# Side-chain changes in a minibinder against a Halomonas DUF433 protein

The target was the DUF433 domain-containing protein from Halomonas zhuhanensis.

Target sequence: MHGTCFNRVTFDPSIYNGKACIKNSQVPISTIVRKLASGSSAEQLLADNPYLEDKDILQALEYAAVCVTEIDRRRQGTDLT

Starting binder: SPEDEIERLLFDLAKVFVRVLMDFYRKKKRGKPPNPEDVMKKLAKVVHKVLHKMSPRFGKKISPNKSKKAVKKLIKLLVDGIVYIVDQ

The two are predicted to dock like this:
Amino acid sequence: MHGTCFNRVTFDPSIYNGKACIKNSQVPISTIVRKLASGSSAEQLLADNPYLEDKDILQALEYAAVCVTEIDRRRQGTDLT
Amino acid sequence: SPEDEIERLLFDLAKVFVRVLMDFYRKKKRGKPPNPEDVMKKLAKVVHKVLHKMSPRFGKKISPNKSKKAVKKLIKLLVDGIVYIVDQ
């Protein structure tokens, strides 16, 4: 199953205490989620962060989806035990 | 418990919320960029459905004006929760 490869995501303990960030821009994925959720357009987000690419934003959202799904899966598994 | 059921609904809504953002962005890649207000309307519609499902548990009907404020607060709570998960 490809589509879960996060080759644009980095975790550097010295940068935002290891938050998941986009490699080339060091923009936290949580920042991307907040801006899009607040109604900012992808065009405005790219304009505010000229080092971001469209593929970075897509991968950030895919990463967030995996995170939410995985935590929910672990919680449901705990309930079953 | 009522608290456990609410938590389950919030996780379900968080998963739907992120998938709505992903679908919105993927459609942008295939054509004209969607209007940001349309994204917020779709997200608010999803949140509104969840609030109506929760309404019998609170024993009160949510008025239309209070429903709009509750939707905004719930969206903020969901975003904070998703951000917390992503930052872990």
């Amino acid at each position: 199953m490809h589509g879960t490869c996060f080759n644009r995501v980095t975790f550097d303990p010295s940068i935002y205490n290891g938050k998941a960030c986009i490699k080339n821009s060091q923009v936290p994925i949580s920042t991307i989620v907040r801006k899009l959720a607040s109604g900012s357009s992808a065009e405005q987000l790219l304009a505010d962060n000229p080092y971001l690419e469209d593929k970075d934003i897509l991968q950030a959202l895919e990463y967030a989806a995996v995170c939410v799904t995985e935590i929910d899966r672990r919680r449901q598994g705990t309930d079953l035990t | 418990s009522p608290e456990d059921e609410i938590e389950r609904l919030l996780f379900d809504l968080a998963k739907v919320f992120v998938r709505v953002l992903m679908d919105f962005y993927r459609k942008k890649k295939r054509g004209k960029p969607p209007n940001p207000e349309d994204v917020m309307k779709k997200l608010a519609k999803v949140v509104h459905k969840v609030l109506h499902k929760m309404s019998p548990r609170f024993g009160k009907k949510i008025s239309p004006n209070k429903s709009k404020k509750a939707v905004k607060k719930l969206i903020k709570l969901l975003v904070d929760g998703i951000v917390y998960i992503v930052d872990q």

Every structure here was predicted, and every statement about binding was inferred from those models rather than measured.

## Along the binder's first helix

The first variant changed binder valine 18, which rested against the target's Ala65, to isoleucine. This was expected to enhance affinity, and it became the parent, the design on which further changes were made. Ile18 kept Ala65 and also reached the target's Leu61 and Ala64, so its extra carbon probably filled out a hydrophobic patch.

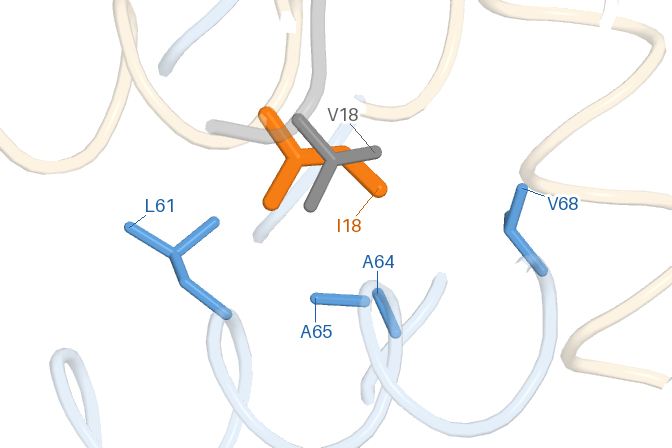
Valine 18 to isoleucine near target Leu61, Ala64, Ala65 and Val68, with the old side chain gray, the new one orange and target residues blue. Here and below, any dashes link polar atoms that lie close in one sampled model; some don't hold up in repeat predictions, and the text doesn't count them.

Next, alanine 14 went to glutamine and lysine 29 to arginine. The old residues only grazed the target's Val68 and Asp54, respectively. The pair was expected to enhance affinity, and both were carried forward. Gln14 packed against Val68, while Arg29 formed a salt bridge with Asp54. Either closer contact could have accounted for the gain.

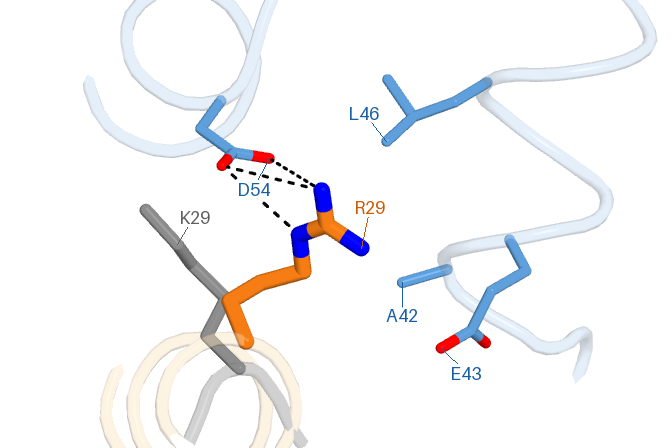
Lysine 29 to arginine near target Ala42, Glu43, Leu46 and Asp54.

## The fourth helix and other hydrophobic contacts

Arginine 29 to asparagine was combined with isoleucine 85 to leucine. Arg29 had paired with the target's Asp54, and Ile85 had touched its Cys67, Val68 and Ile71. Reduced affinity was expected, so the parent stayed. The short, neutral Asn29 lost the salt bridge and Leu85 lost Cys67, and either loss may have mattered.

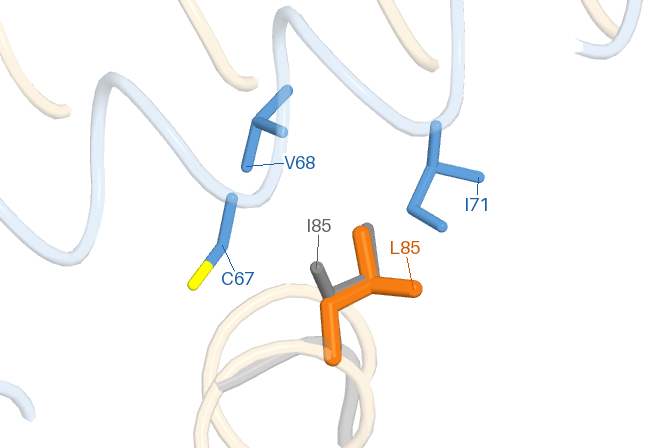
Isoleucine 85 to leucine near target Cys67, Val68 and Ile71.

Another variant changed isoleucine 85 to phenylalanine, along with valine 79, which lay against the target's Arg34 and Ala37, to tryptophan. Affinity was expected to stay about the same, and neither was kept. Trp79 traded Arg34 for the target's Val33, and Phe85 gave up Cys67. The larger rings seemed to rearrange the packing without improving it.

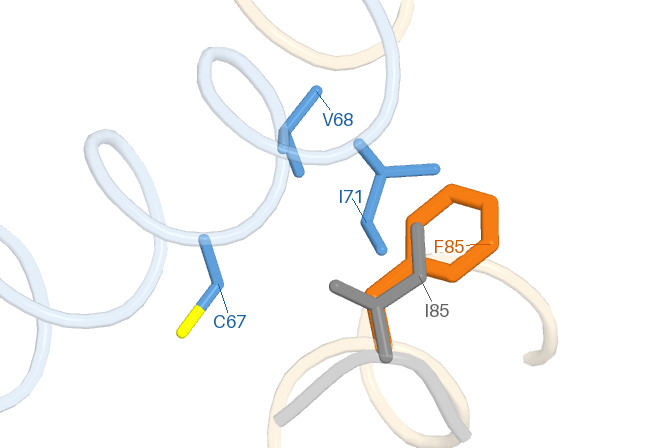
Isoleucine 85 to phenylalanine near target Cys67, Val68 and Ile71.

Isoleucine 82, in only light contact with the target's Val33, Ala64 and Val68, was changed to methionine. This was expected to reduce affinity sharply. Met82 still brushed Val33 and Val68, and the binder's Ile18 slipped off target Leu61. Such small differences hardly explained the drop, though branched isoleucine may have supported the binder's own packing.

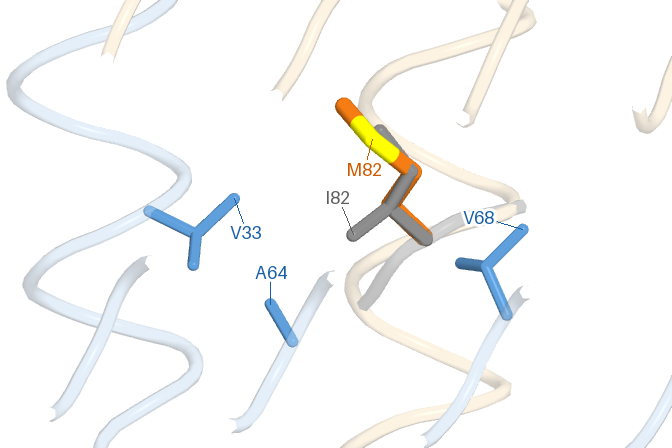
Isoleucine 82 to methionine near target Val33, Ala64 and Val68.

On the second helix, proline 36 had no consistent contact with the target and was changed to phenylalanine. With no real shift in affinity expected, the parent was retained. The ring reached the target's Gly39, apparently too small a contact to count for much.

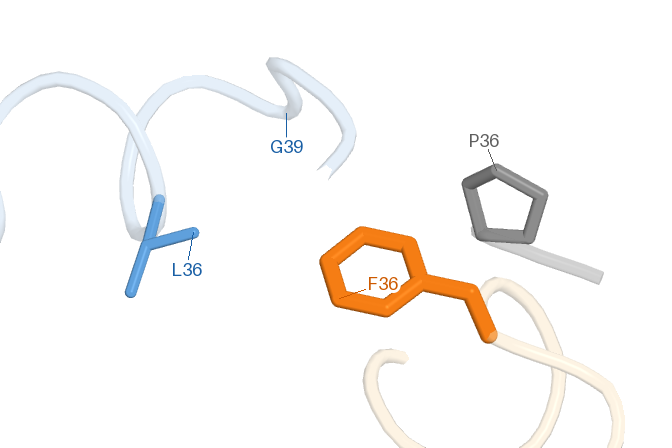
Proline 36 to phenylalanine near target Leu36 and Gly39.

Back on the first helix, methionine 22 became arginine and arginine 26 became isoleucine. They had packed against the target's Leu61 and Leu58, respectively. Together the changes were expected to reduce affinity. Both contacts survived, and Arg22 added a salt bridge to target Glu62, but the binder's Ile18 lost Leu61 and its Gln14 lost Val68. That disturbed packing may have outweighed the new charge pair.

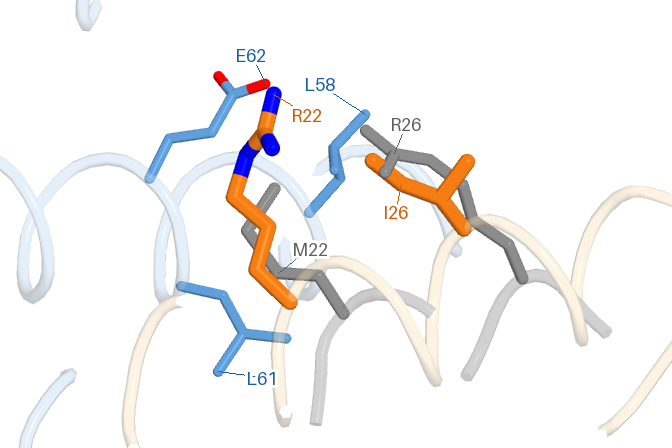
Methionine 22 to arginine and arginine 26 to isoleucine near target Leu58, Leu61 and Glu62.

Phenylalanine 11, whose ring lay across the target's Ile71, Asp72 and Arg75, was changed to lysine. A large reduction in affinity was expected. Lys11 formed a salt bridge with Asp72, but lost the ring's packing and put a positive charge beside Arg75. This site probably needed a broad nonpolar surface more than an ion pair.

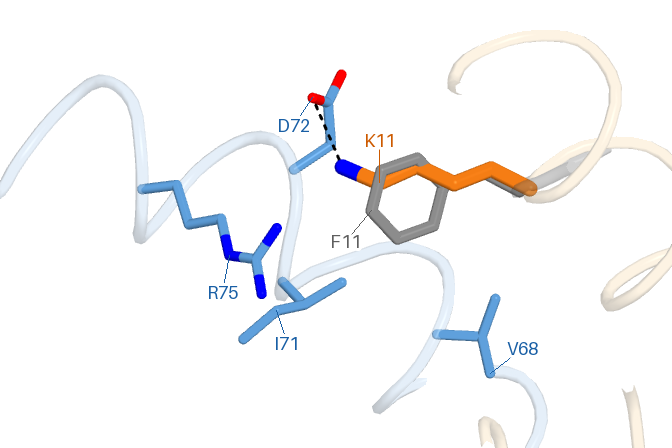
Phenylalanine 11 to lysine near target Val68, Ile71, Asp72 and Arg75.

Valine 86 nestled among the target's Ile29, Tyr63 and Ala64, and the next variant changed it to phenylalanine. This was expected to reduce affinity greatly. The modelled binder had no reliable placement on the target, so no new contacts could be read. Most likely the ring was too big for the pocket.

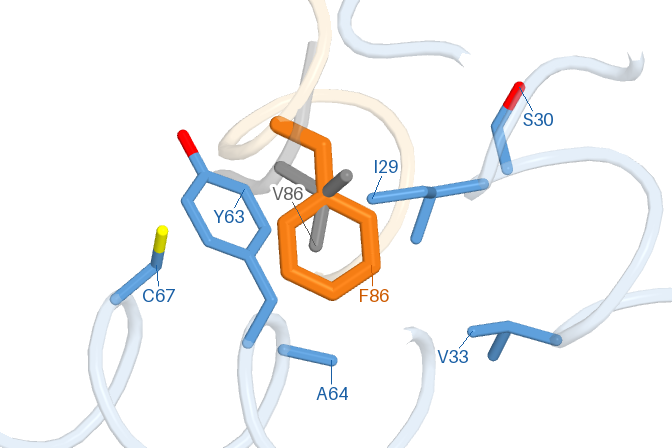
Valine 86 to phenylalanine near target Ile29, Ser30, Val33, Tyr63, Ala64 and Cys67.

## Charged positions and nearby packing

Glutamate 7 to aspartate came with valine 83 to alanine. Glu7 had formed a salt bridge with the target's Arg75, and Val83 had touched its Ser30 and Arg34. The variant was expected to reduce affinity. Both shorter residues kept their partners, but the binder's Gln14 and Leu21 lost target Val68 and Ala37, respectively, perhaps reflecting a looser fit.

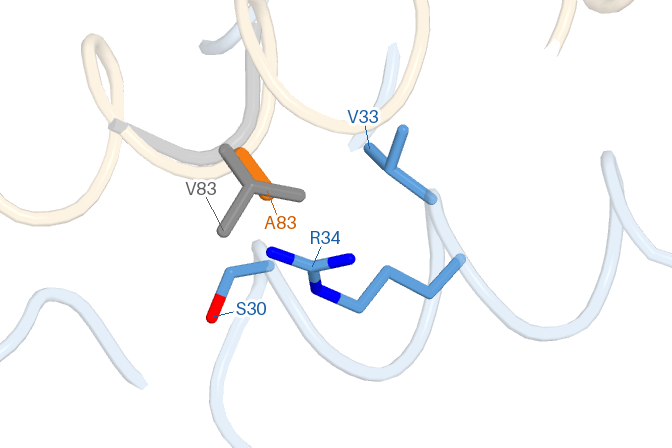
Valine 83 to alanine near target Ser30, Val33 and Arg34.

Glutamate 7 was then changed to arginine, and lysine 28 to leucine. They had formed salt bridges with the target's Arg75 and Glu43, respectively. Affinity was expected to be essentially unchanged, and the parent stood. Arg7 still packed against Arg75 despite the like charge, and Leu28 touched target Ala42. Either the bridges were worth little or the new packing offset their loss.

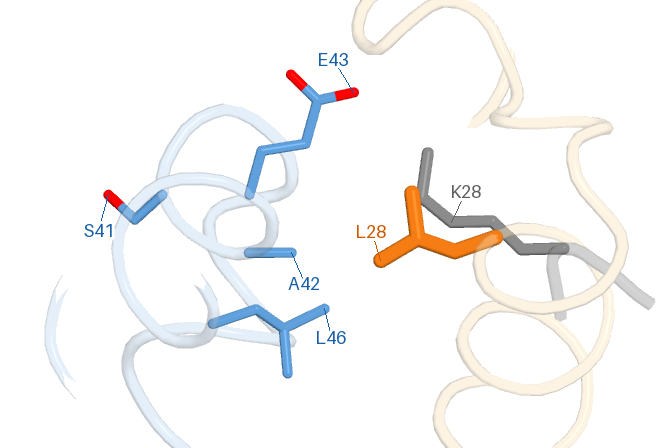
Lysine 28 to leucine near target Ser41, Ala42, Glu43 and Leu46.

Aspartate 4, close to the like charge of the target's Asp79, was changed to glutamate. Little effect on affinity was expected, and the change was not adopted. Glu4 had no lasting contact with the target, which suggested that the repulsion had been minor.

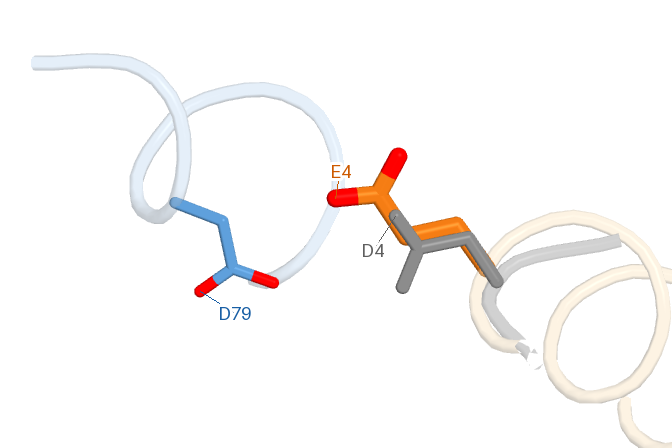
Aspartate 4 to glutamate near target Asp79.

## Around the target's Ala37, Arg75 and Leu61

One variant changed phenylalanine 17 to tyrosine and isoleucine 18 back to valine. Phe17 had touched the target's Ala37, and Ile18 its Leu61, Ala64 and Ala65. The combination was expected to reduce affinity substantially. Tyr17 kept Ala37, while Val18 lost Leu61. The reversal fitted the first variant's result, although the added hydroxyl may also have been costly in nonpolar surroundings.

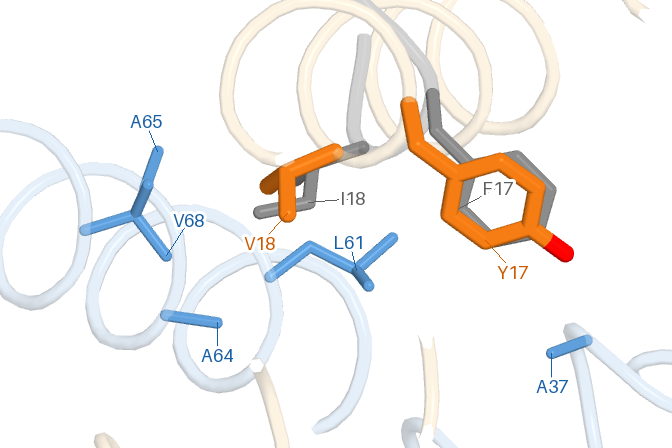
Isoleucine 18 to valine and phenylalanine 17 to tyrosine near target Ala37, Leu61, Ala64, Ala65 and Val68.

Proline 36 to phenylalanine returned, now with valine 79 to threonine. Pro36 had lacked a regular partner, while Val79 had packed against the target's Arg34 and Ala37. This variant was expected to enhance affinity and became the parent. Phe36 now spread across target Ala37, Ser38 and Gly39, and Thr79 kept valine's contacts. Since Phe36 alone had been neutral, the gain seemed to need threonine, whose hydroxyl may have suited the neighboring arginine. Whether threonine would have sufficed alone was untested.

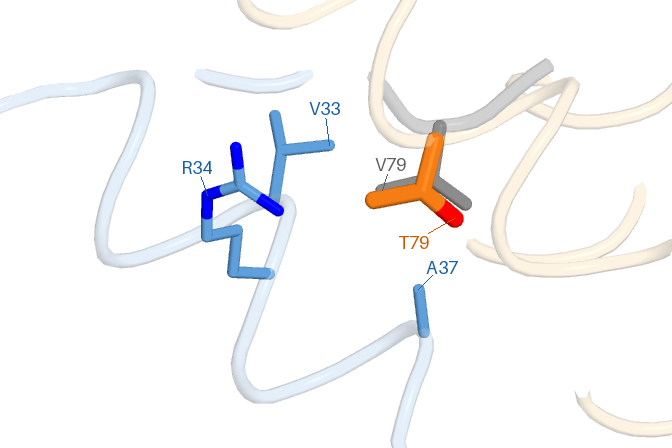
Valine 79 to threonine near target Val33, Arg34 and Ala37.

Glutamate 7, still paired with the target's Arg75, was changed to isoleucine, while valine 39, which had no stable target contact, became glutamine. Affinity was expected to fall, so both were dropped. Ile7 touched Arg75 without a salt bridge, and Gln39 found no partner. The earlier Arg7 variant had lost that bridge without an overall penalty, so the cause remained unclear.

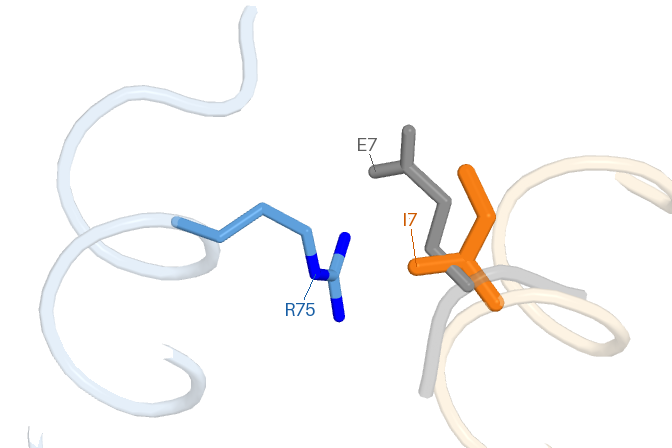
Glutamate 7 to isoleucine near target Arg75.

Glutamate 7 to isoleucine was also tried with methionine 22 to arginine, replacing residues that touched the target's Arg75 and Leu61, respectively. This pairing was expected to reduce affinity. Ile7 lost the salt bridge, and Arg22 gained one with target Glu62. As in the other Arg22 variant, the binder's Ile18 lost Leu61 and its Gln14 lost Val68. That hinted that arginine shifted the helix, though it was never tested alone.

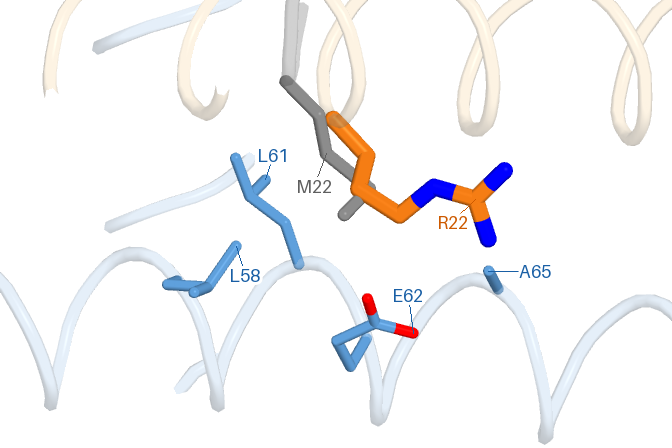
Methionine 22 to arginine near target Leu58, Leu61, Glu62 and Ala65.

## What the target wants from a binder

The best design carried Gln14, Ile18, Arg29, Phe36 and Thr79. Its interface was confidently modelled, and it was expected to have greatly enhanced affinity over the start.

Final binder: SPEDEIERLLFDLQKVFIRVLMDFYRKKRRGKPPNFEDVMKKLAKVVHKVLHKMSPRFGKKISPNKSKKAVKKLIKLLTDGIVYIVDQ

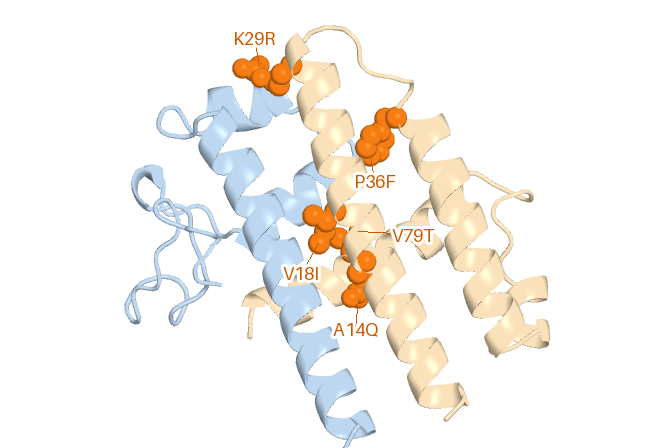
The final complex, with the target pale blue, the binder pale orange and side chains that differ from the start as orange spheres.

The predictions favored well-fitted hydrophobic side chains on the binder's first and fourth helices. The clearest preferences were Phe11 over target Ile71 and Arg75, Ile18 against target Leu61, Ala64 and Ala65, a compact Val86 by target Ile29, and Ile82 despite its light contact. Paired changes gave weaker support for keeping Phe17, Met22, Val83 and Ile85.

Around this core, the favored design placed Gln14 on target Val68, a long, positive Arg29 at target Asp54, and a small, polar Thr79 together with Phe36 around target Ala37. Binder Tyr25 hydrogen-bonded to target Asp54, and binder Lys15, Asp80 and Asp87 paired with target Asp72, Arg34 and Lys19, respectively, but none of those four was varied.

The predictions argued against a bulky ring at binder position 86, methionine at 82 and lysine at 11. Above all, they disfavored gaining a salt bridge at the expense of hydrophobic packing.